The target was a heavy-metal cation transporting ATPase from Bacillaceae, possibly a single domain of it: MKEMTIFIKEATSEQPVQTLETILMKMDGIERALVDIEDGEVKITYNENQLSQEQIFLRIKQSGMHPSDGGQ

The starting binder was a nanobody of 120 residues: QVQLQESGGGLVQAGGSLRLSCAASGSIFRIFFMGWYRQAPGKQRELVAAIYRFGSLNYANSVKGRFTISRDNAANTVYLQMNSLKPEDTAVYYCNVELKPPGGPAEEYWGQGTQVTVSS

Predicted structure:
Amino acid sequence: MKEMTIFIKEATSEQPVQTLETILMKMDGIERALVDIEDGEVKITYNENQLSQEQIFLRIKQSGMHPSDGGQ
Amino acid sequence: QVQLQESGGGLVQAGGSLRLSCAASGSIFRIFFMGWYRQAPGKQRELVAAIYRFGSLNYANSVKGRFTISRDNAANTVYLQMNSLKPEDTAVYYCNVELKPPGGPAEEYWGQGTQVTVSS
Repeated sequence: MKEMTIFIKEATSEQPVQTLETILMKMDGIERALVDIEDGEVKITYNENQLSQEQIFLRIKQSGMHPSDGGQ
Repeated sequence: QVQLQESGGGLVQAGGSLRLSCAASGSIFRIFFMGWYRQAPGKQRELVAAIYRFGSLNYANSVKGRFTISRDNAANTVYLQMNSLKPEDTAVYYCNVELKPPGGPAEEYWGQGTQVTVSS
């Protein structure tokens, strides 16, 4: 398992956060996603043997959200 | 500090049911994850079920349709209803809580574990 941190500007209120959580929890290899609505920080725990950071980033973009990475 | 008290484990026949409880007490603010993990002998700990701050749910594929997680926000308590239990559900079940104090790092707390044994 690895952890990645991204920032999603939409992830600052309840409904976008619930949408994001639903999207991520449907992906095989995601263990959990912890969203801080104060700044849109998302910490994602995932199985690096099943998913890459790029695949996770792409899936979030495909949902219409705007992720940015602070170190990815 | 936050303390977690787990209860409800035990021995049950296959096909039976158990209900686990985890009560959180202490300095509780901004809980954003409450969940159940389990660990069987010789296996890695795995997420079983979780409930997020705004009510989103996550279940391991192996328990979907049989287990139900729920929460009492006023009591800061999470429950796991386990139905149609199988011998492969035998494990120690751990409650896990994550919270983030304002301006501080995220804090993770674990319960002591409760044994669930399902006999065939």

The site on the target spanned helical residues E14, V17, Q18, E21, T22 and M25, a strand from E31 to D36, and loop residues I37 and E38. All structures and binding effects here were model predictions, and experiments might show otherwise. Numbering is sequential along each chain rather than by an antibody scheme. Every substitution was made in the binder and judged against the baseline, the best design up to that point.

Trial 1 combined Y52→T and R53→F in CDR2. Y52 had packed against target E21 and M25 and hydrogen-bonded to the backbone of target A33, while R53 only grazed target I37. Predicted binding was about steady, and the baseline stayed. T52 packed against and hydrogen-bonded to target E21, and F53 found no lasting partner. New polar contacts elsewhere may have offset those lost.

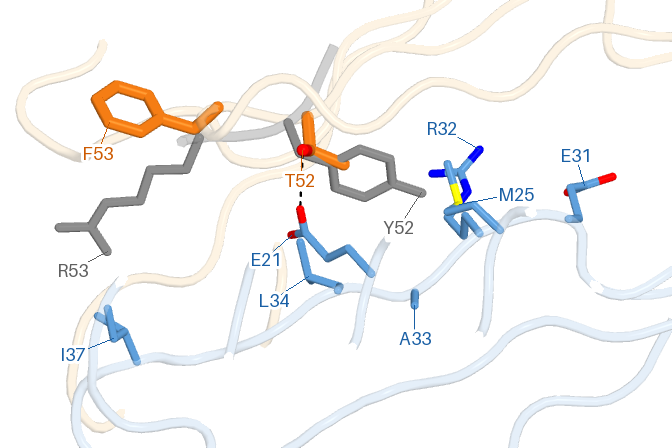
Y52→T and R53→F near target E21, M25, A33 and I37, with old side chains gray, new ones orange and target residues blue. Only one of the repeated predictions is pictured each time, with dashes for its possible hydrogen bonds; the discussion ignores those that don't recur across predictions.

Trial 2 paired F32→Y in CDR1 with F54→H in CDR2. F32 had brushed target V35. F54 had rested on target E14, V17, Q18 and I37, its backbone hydrogen-bonded to Q18. Predicted affinity went down, and the variant could not be placed reliably. A smaller, more polar ring may have covered V17 and I37 less well, though either substitution could have been responsible.

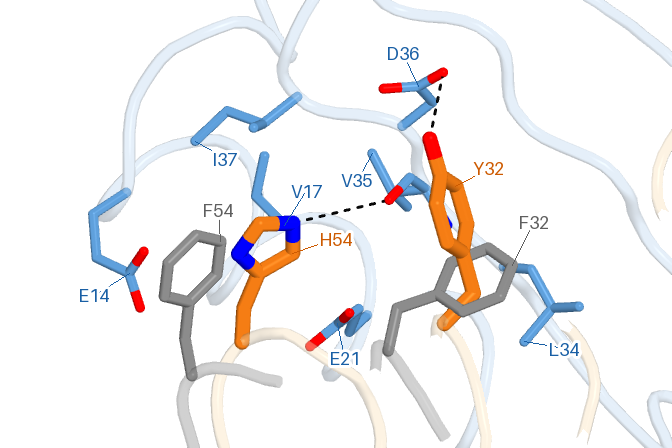
F54→H and F32→Y near target V17, V35 and I37.

Trial 3 made F54→T and N58→V. F54 had lain against the target helix, and N58, also in CDR2, had touched target M25 and hydrogen-bonded to the backbone of target E31. The computed consequence for complex formation was a loss, with no trustworthy pose. Threonine offers much less surface than phenylalanine, and valine's side chain cannot hydrogen-bond, so both were plausible causes.

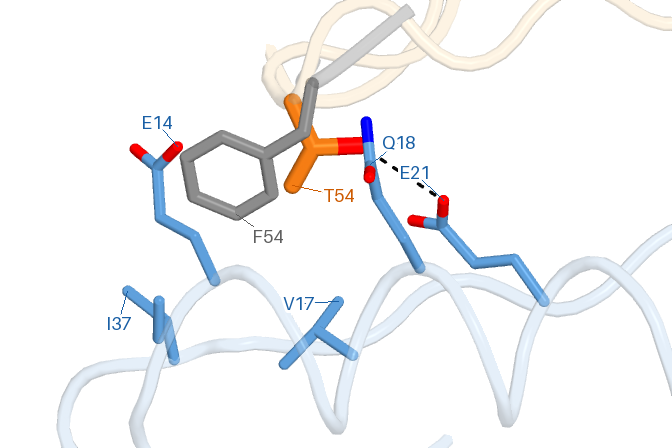
F54→T beside target E14, V17, Q18 and I37.

Trial 4 joined F32→M, F54→D and S56→G. Alongside the contacts of F32 with target V35 and F54 with the helix, S56 in CDR2 had packed against and hydrogen-bonded to target E21. The set was expected to lower affinity, and its pose was uncertain. Aspartate near target E14 and E21 may have been repelled, but its effect was not isolated.

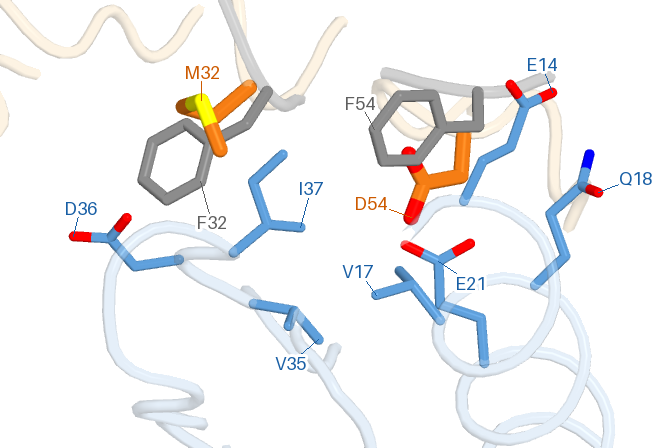
F54→D and F32→M, laid onto the baseline pose, near target E14, E21 and V35.

Trial 5 brought together R30→L, F33→Y and N58→F. In CDR1, R30 had formed a salt bridge with target E38, and F33 had leaned on target R32 and L34. N58 had met target M25 and E31. Modelled binding was lower, and no dependable complex emerged. Removing a positive charge beside an acidic surface, or adding bulk at 58, could have been costly.

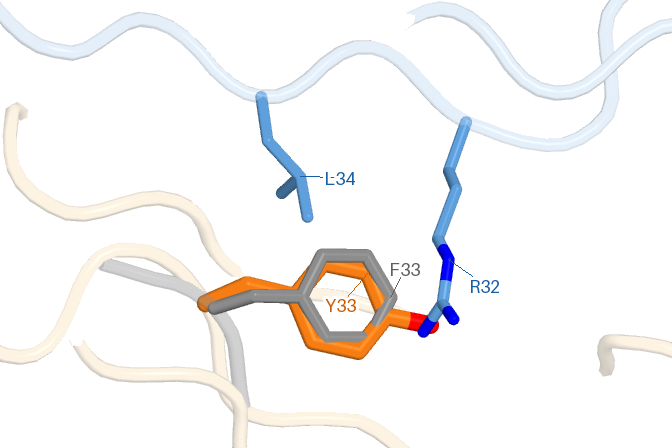
F33→Y beside target R32 and L34.

Trial 6 tested K100→N alone. This CDR3 lysine had packed against target D36 and formed a salt bridge with it. Predicted affinity went down, and the binding geometry was left in doubt. Asparagine is shorter and neutral, so the result suggested that D36 was better served by a long, positive partner.

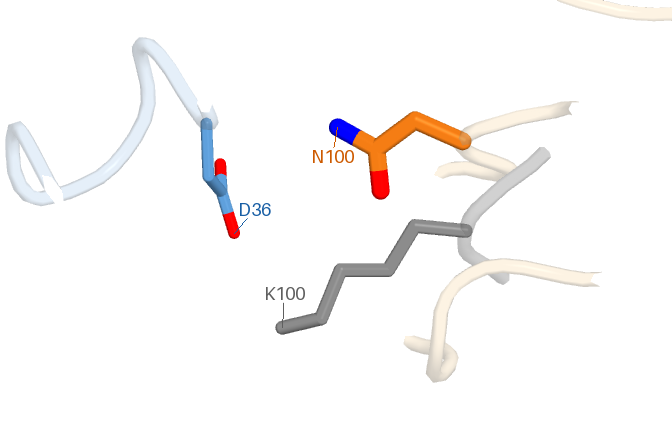
K100→N beside target D36.

Trial 7 coupled F33→W with Y52→A. F33 had covered target R32 and L34, and Y52 had contacted target E21, M25 and A33. The predicted effect on the complex was little or none, so the baseline stood. A52 touched only target E21, while W33 extended to target M25 and E31. The larger ring may have filled space that the tyrosine vacated, an example of how substitutions can compensate for each other.

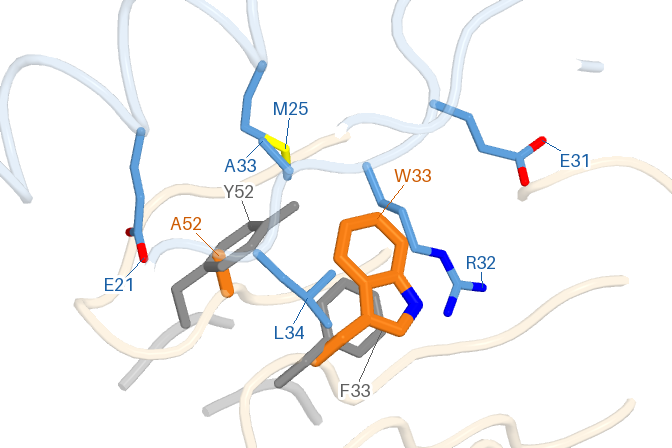
Y52→A and F33→W near target E21, M25, R32 and L34.

Trial 8 made Y52→W, F54→K and N58→M. The old residues had together lined the target helix and hydrogen-bonded to the backbone of target A33 and E31. The trio was expected to lower affinity, and it gave no convincing pose. With so much of CDR2 altered at once, the cause could not be assigned.

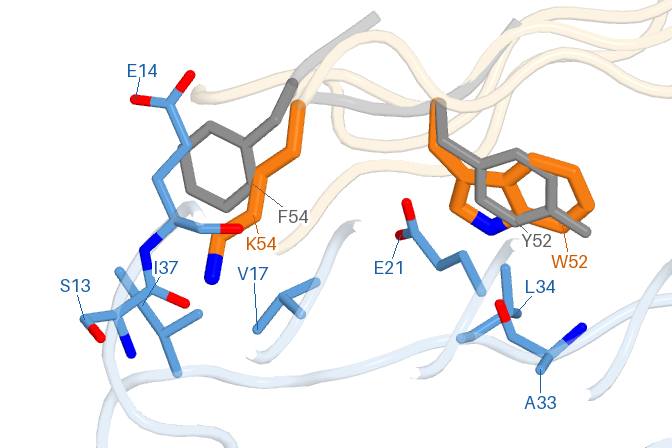
Y52→W and F54→K, laid onto the baseline pose, near target E14, V17, E21 and A33.

Trial 9 combined F33→P, Y52→N and R53→Y. F33 had sat on the target strand, Y52 had spanned helix and strand, and R53 had skimmed target I37. Computed binding was lower, with the placement unresolved. Unlike trial 7, this removed the rings at both 33 and 52, perhaps leaving too little packing. Proline may also have distorted the backbone.

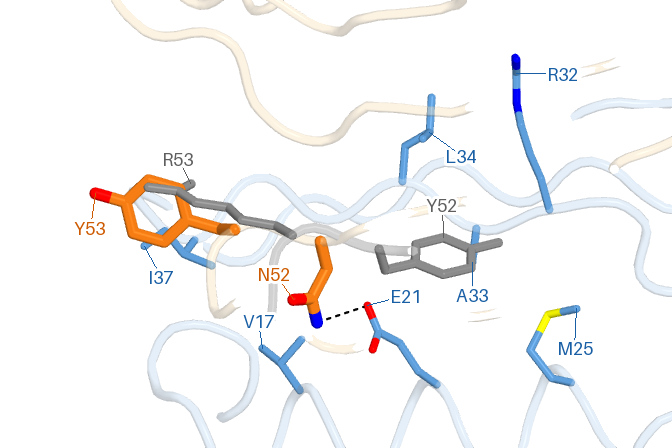
Y52→N and R53→Y near target E21, M25, A33 and I37.

Trial 10 tested E98→Y alone in CDR3. E98 had formed a salt bridge with target R32 and packed against target L34. Predicted affinity went up sharply, and this variant became the baseline. Y98 gave up the salt bridge but still lay against L34. An aromatic ring probably suited that leucine better than a carboxylate did, while binder N96 and E108 remained to satisfy target R32. A salt bridge, it seemed, could be worth trading away.

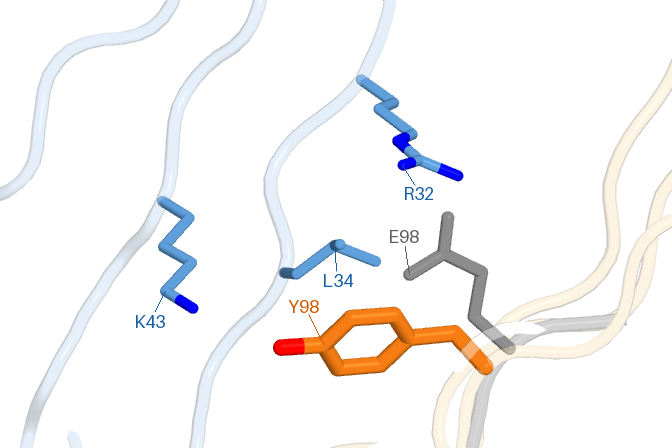
E98→Y near target R32, L34 and K43.

Trial 11 made P102→R, at a CDR3 position with no persistent target contact. The predicted consequence was a large loss. R102 found no partner either, so its own contacts did not explain the result. Elsewhere, binder N58 lost its hydrogen bond to target E31, and binder E108 approached the like-charged target E3. Proline restricts the backbone and may have been holding the loop in a useful shape.

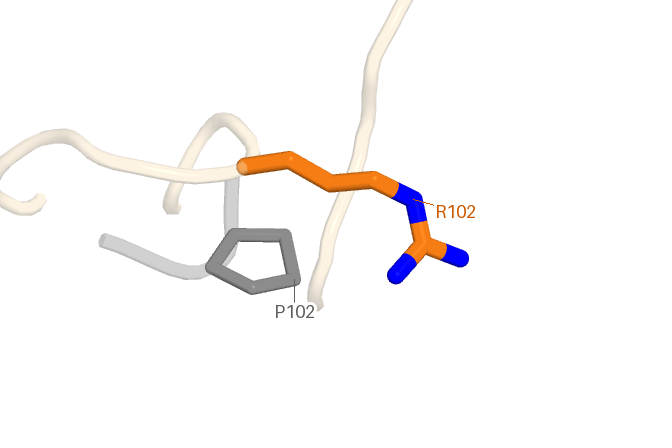
P102→R, with no target residue close enough to be drawn.

Trial 12 grouped F32→D, F33→Y and N58→S. In this baseline, F32 had packed against target V35 and D36, F33 against target R32 and L34, and N58 against target M25, with its hydrogen bond to target E31. The group was expected to raise affinity, and all three were carried forward. D32 made no steady contact, Y33 kept the ring's partners, and S58 retained only M25. Binder R30 lost its salt bridge to target E38, which instead hydrogen-bonded to the backbone of binder G103. These contacts did not clearly explain the gain or single out a substitution.

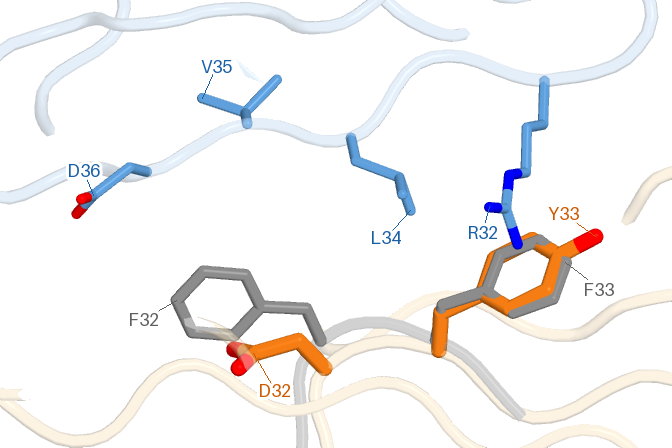
F33→Y and F32→D near target R32, L34, V35 and D36.

Trial 13 paired S56→G with P102→S. S56 had packed against and hydrogen-bonded to target E21, and P102 had just reached target E38. Predicted binding was much lower. G56 only grazed target M25, and S102 had no stable contact. Binder K100 lost its salt bridge to target D36, although binder R30 gained bridges to target D36 and E38. Both substitutions add backbone freedom, which may have unsettled the loops.

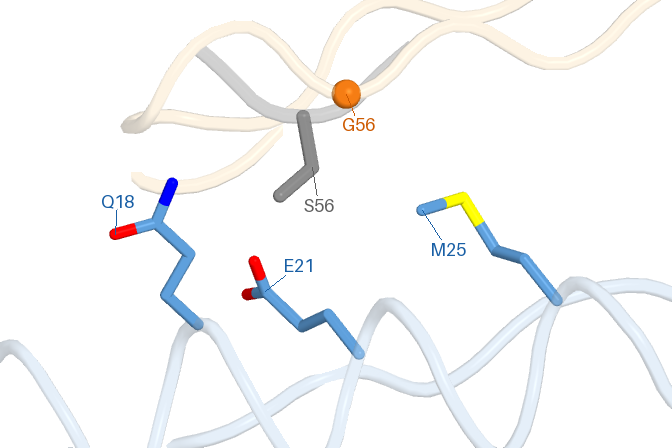
S56→G near target Q18, E21 and M25.

Trial 14 tried S56→T, replacing the serine that had engaged target E21. Predicted affinity stayed about the same, and the baseline was kept. T56 preserved both the packing and the hydrogen bond, though binder G103 let go of target E38. The extra methyl group apparently fitted without adding much.

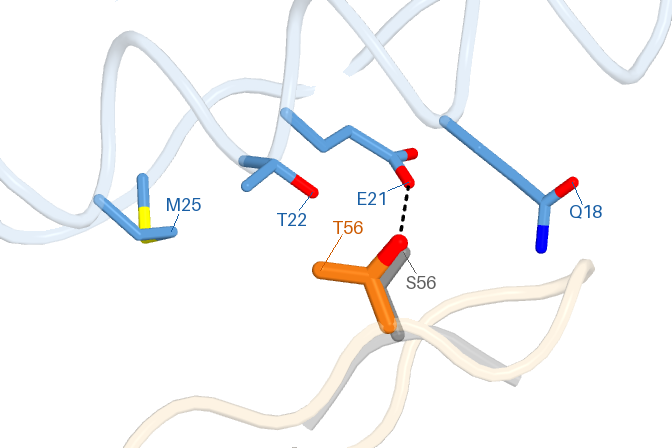
S56→T near target Q18, E21, T22 and M25.

Trial 15 combined Y52→K, N96→T and K100→R. Y52 had contacted target E21, M25 and A33. In CDR3, N96 had hydrogen-bonded to target R32, and K100 had formed salt bridges with target D36 and E38. The modelled effect was a large loss, with no credible pose. Arginine preserved the charge at 100, which might point toward the other substitutions, but none was tested alone.

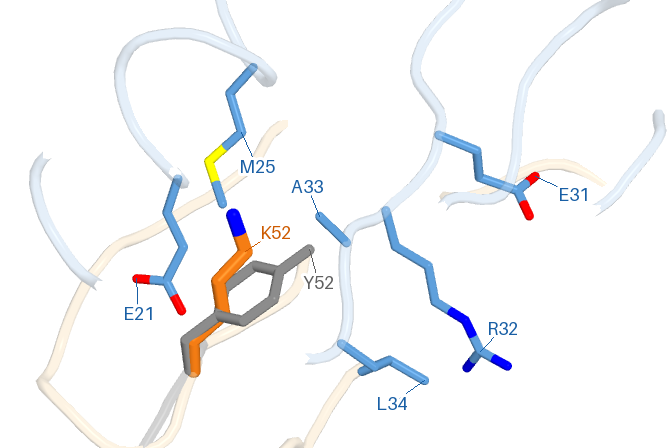
Y52→K, laid onto the baseline pose, near target E21, M25 and A33.

Trial 16 made Y33→H and R53→K. Y33 had rested on target R32 and L34, and R53 had lightly touched target I37. The pair was expected to lower affinity and was not kept. Both new residues had the same partners as before, so the contacts offered little explanation. Histidine's smaller, more polar ring may have covered target L34 less well.

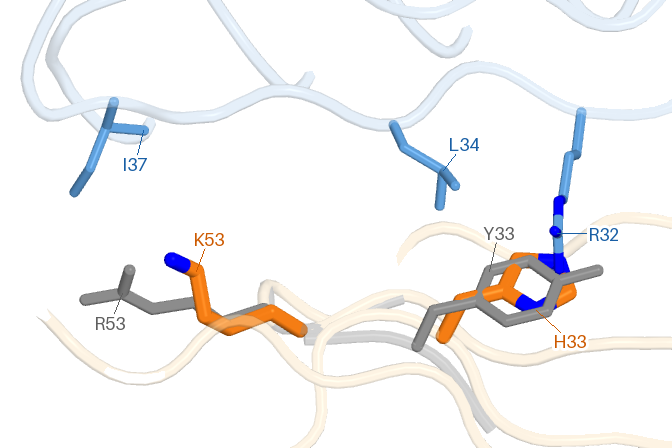
Y33→H and R53→K near target R32, L34 and I37.

Trial 17 joined F54→R and S56→A. F54 had packed against target E14, V17 and Q18, and S56 had hydrogen-bonded to target E21. Computed binding was higher, and both substitutions were kept. R54 formed salt bridges with target E14 and E21 while retaining the packing on V17 and Q18 and the backbone hydrogen bond to Q18. A56 packed against target E21 and M25, and binder R30 and R53 now also paired with target E14. Arginine's long stem and charged tip plausibly suited this partly nonpolar, acidic helix, though the credit could not be divided from alanine's. Charge alone was no guarantee, since the variant with lysine at 54 had fared poorly in other company.

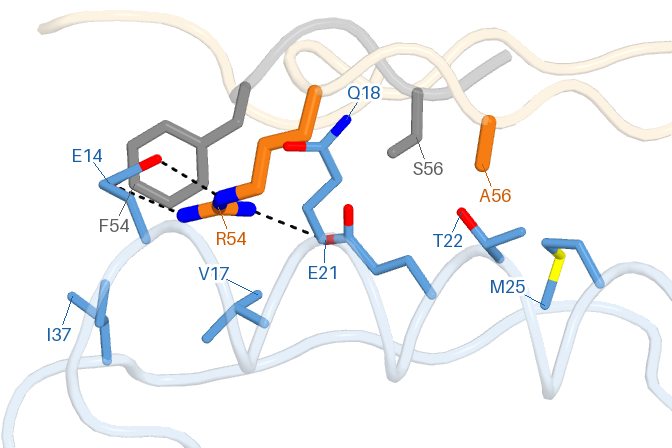
F54→R and S56→A near target E14, V17, Q18, E21 and M25.

That variant was the best overall, with a confidently modelled interface and far stronger predicted binding than the start. It carried F32→D, F33→Y, F54→R, S56→A, N58→S and E98→Y: QVQLQESGGGLVQAGGSLRLSCAASGSIFRIDYMGWYRQAPGKQRELVAAIYRRGALSYANSVKGRFTISRDNAANTVYLQMNSLKPEDTAVYYCNVYLKPPGGPAEEYWGQGTQVTVSS

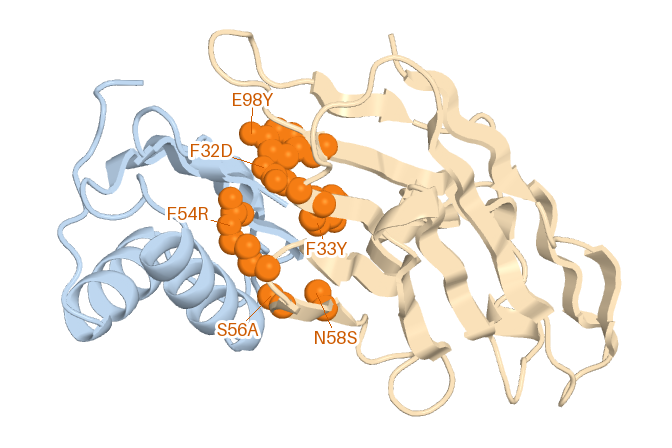
The final complex, with the target pale blue, the binder pale orange and side chains that differ from the start as orange spheres.

For this target, the predictions favored aromatic cover for the strand and positive charge for the acidic residues around it. The clearest gain came from tyrosine at binder 98 against target L34, with another ring at binder 33 covering target R32 and L34, and polar N96 and E108 in the binder meeting that arginine. On the helix, they favored arginine at binder 54 between target E14 and E21, supported by binder R30 and R53, together with a small side chain at 56. Binder Y52 linked helix to strand, although smaller residues were tolerated there in some combinations. Target D36 and E38 were well matched by lysine at binder 100.

The predictions argued most directly against swapping that lysine for a short, neutral residue and against replacing binder P102. More tentatively, because these came only in combinations, they disfavored glycine at binder 56, short polar or acidic residues at 54, and removing the large rings at both 33 and 52.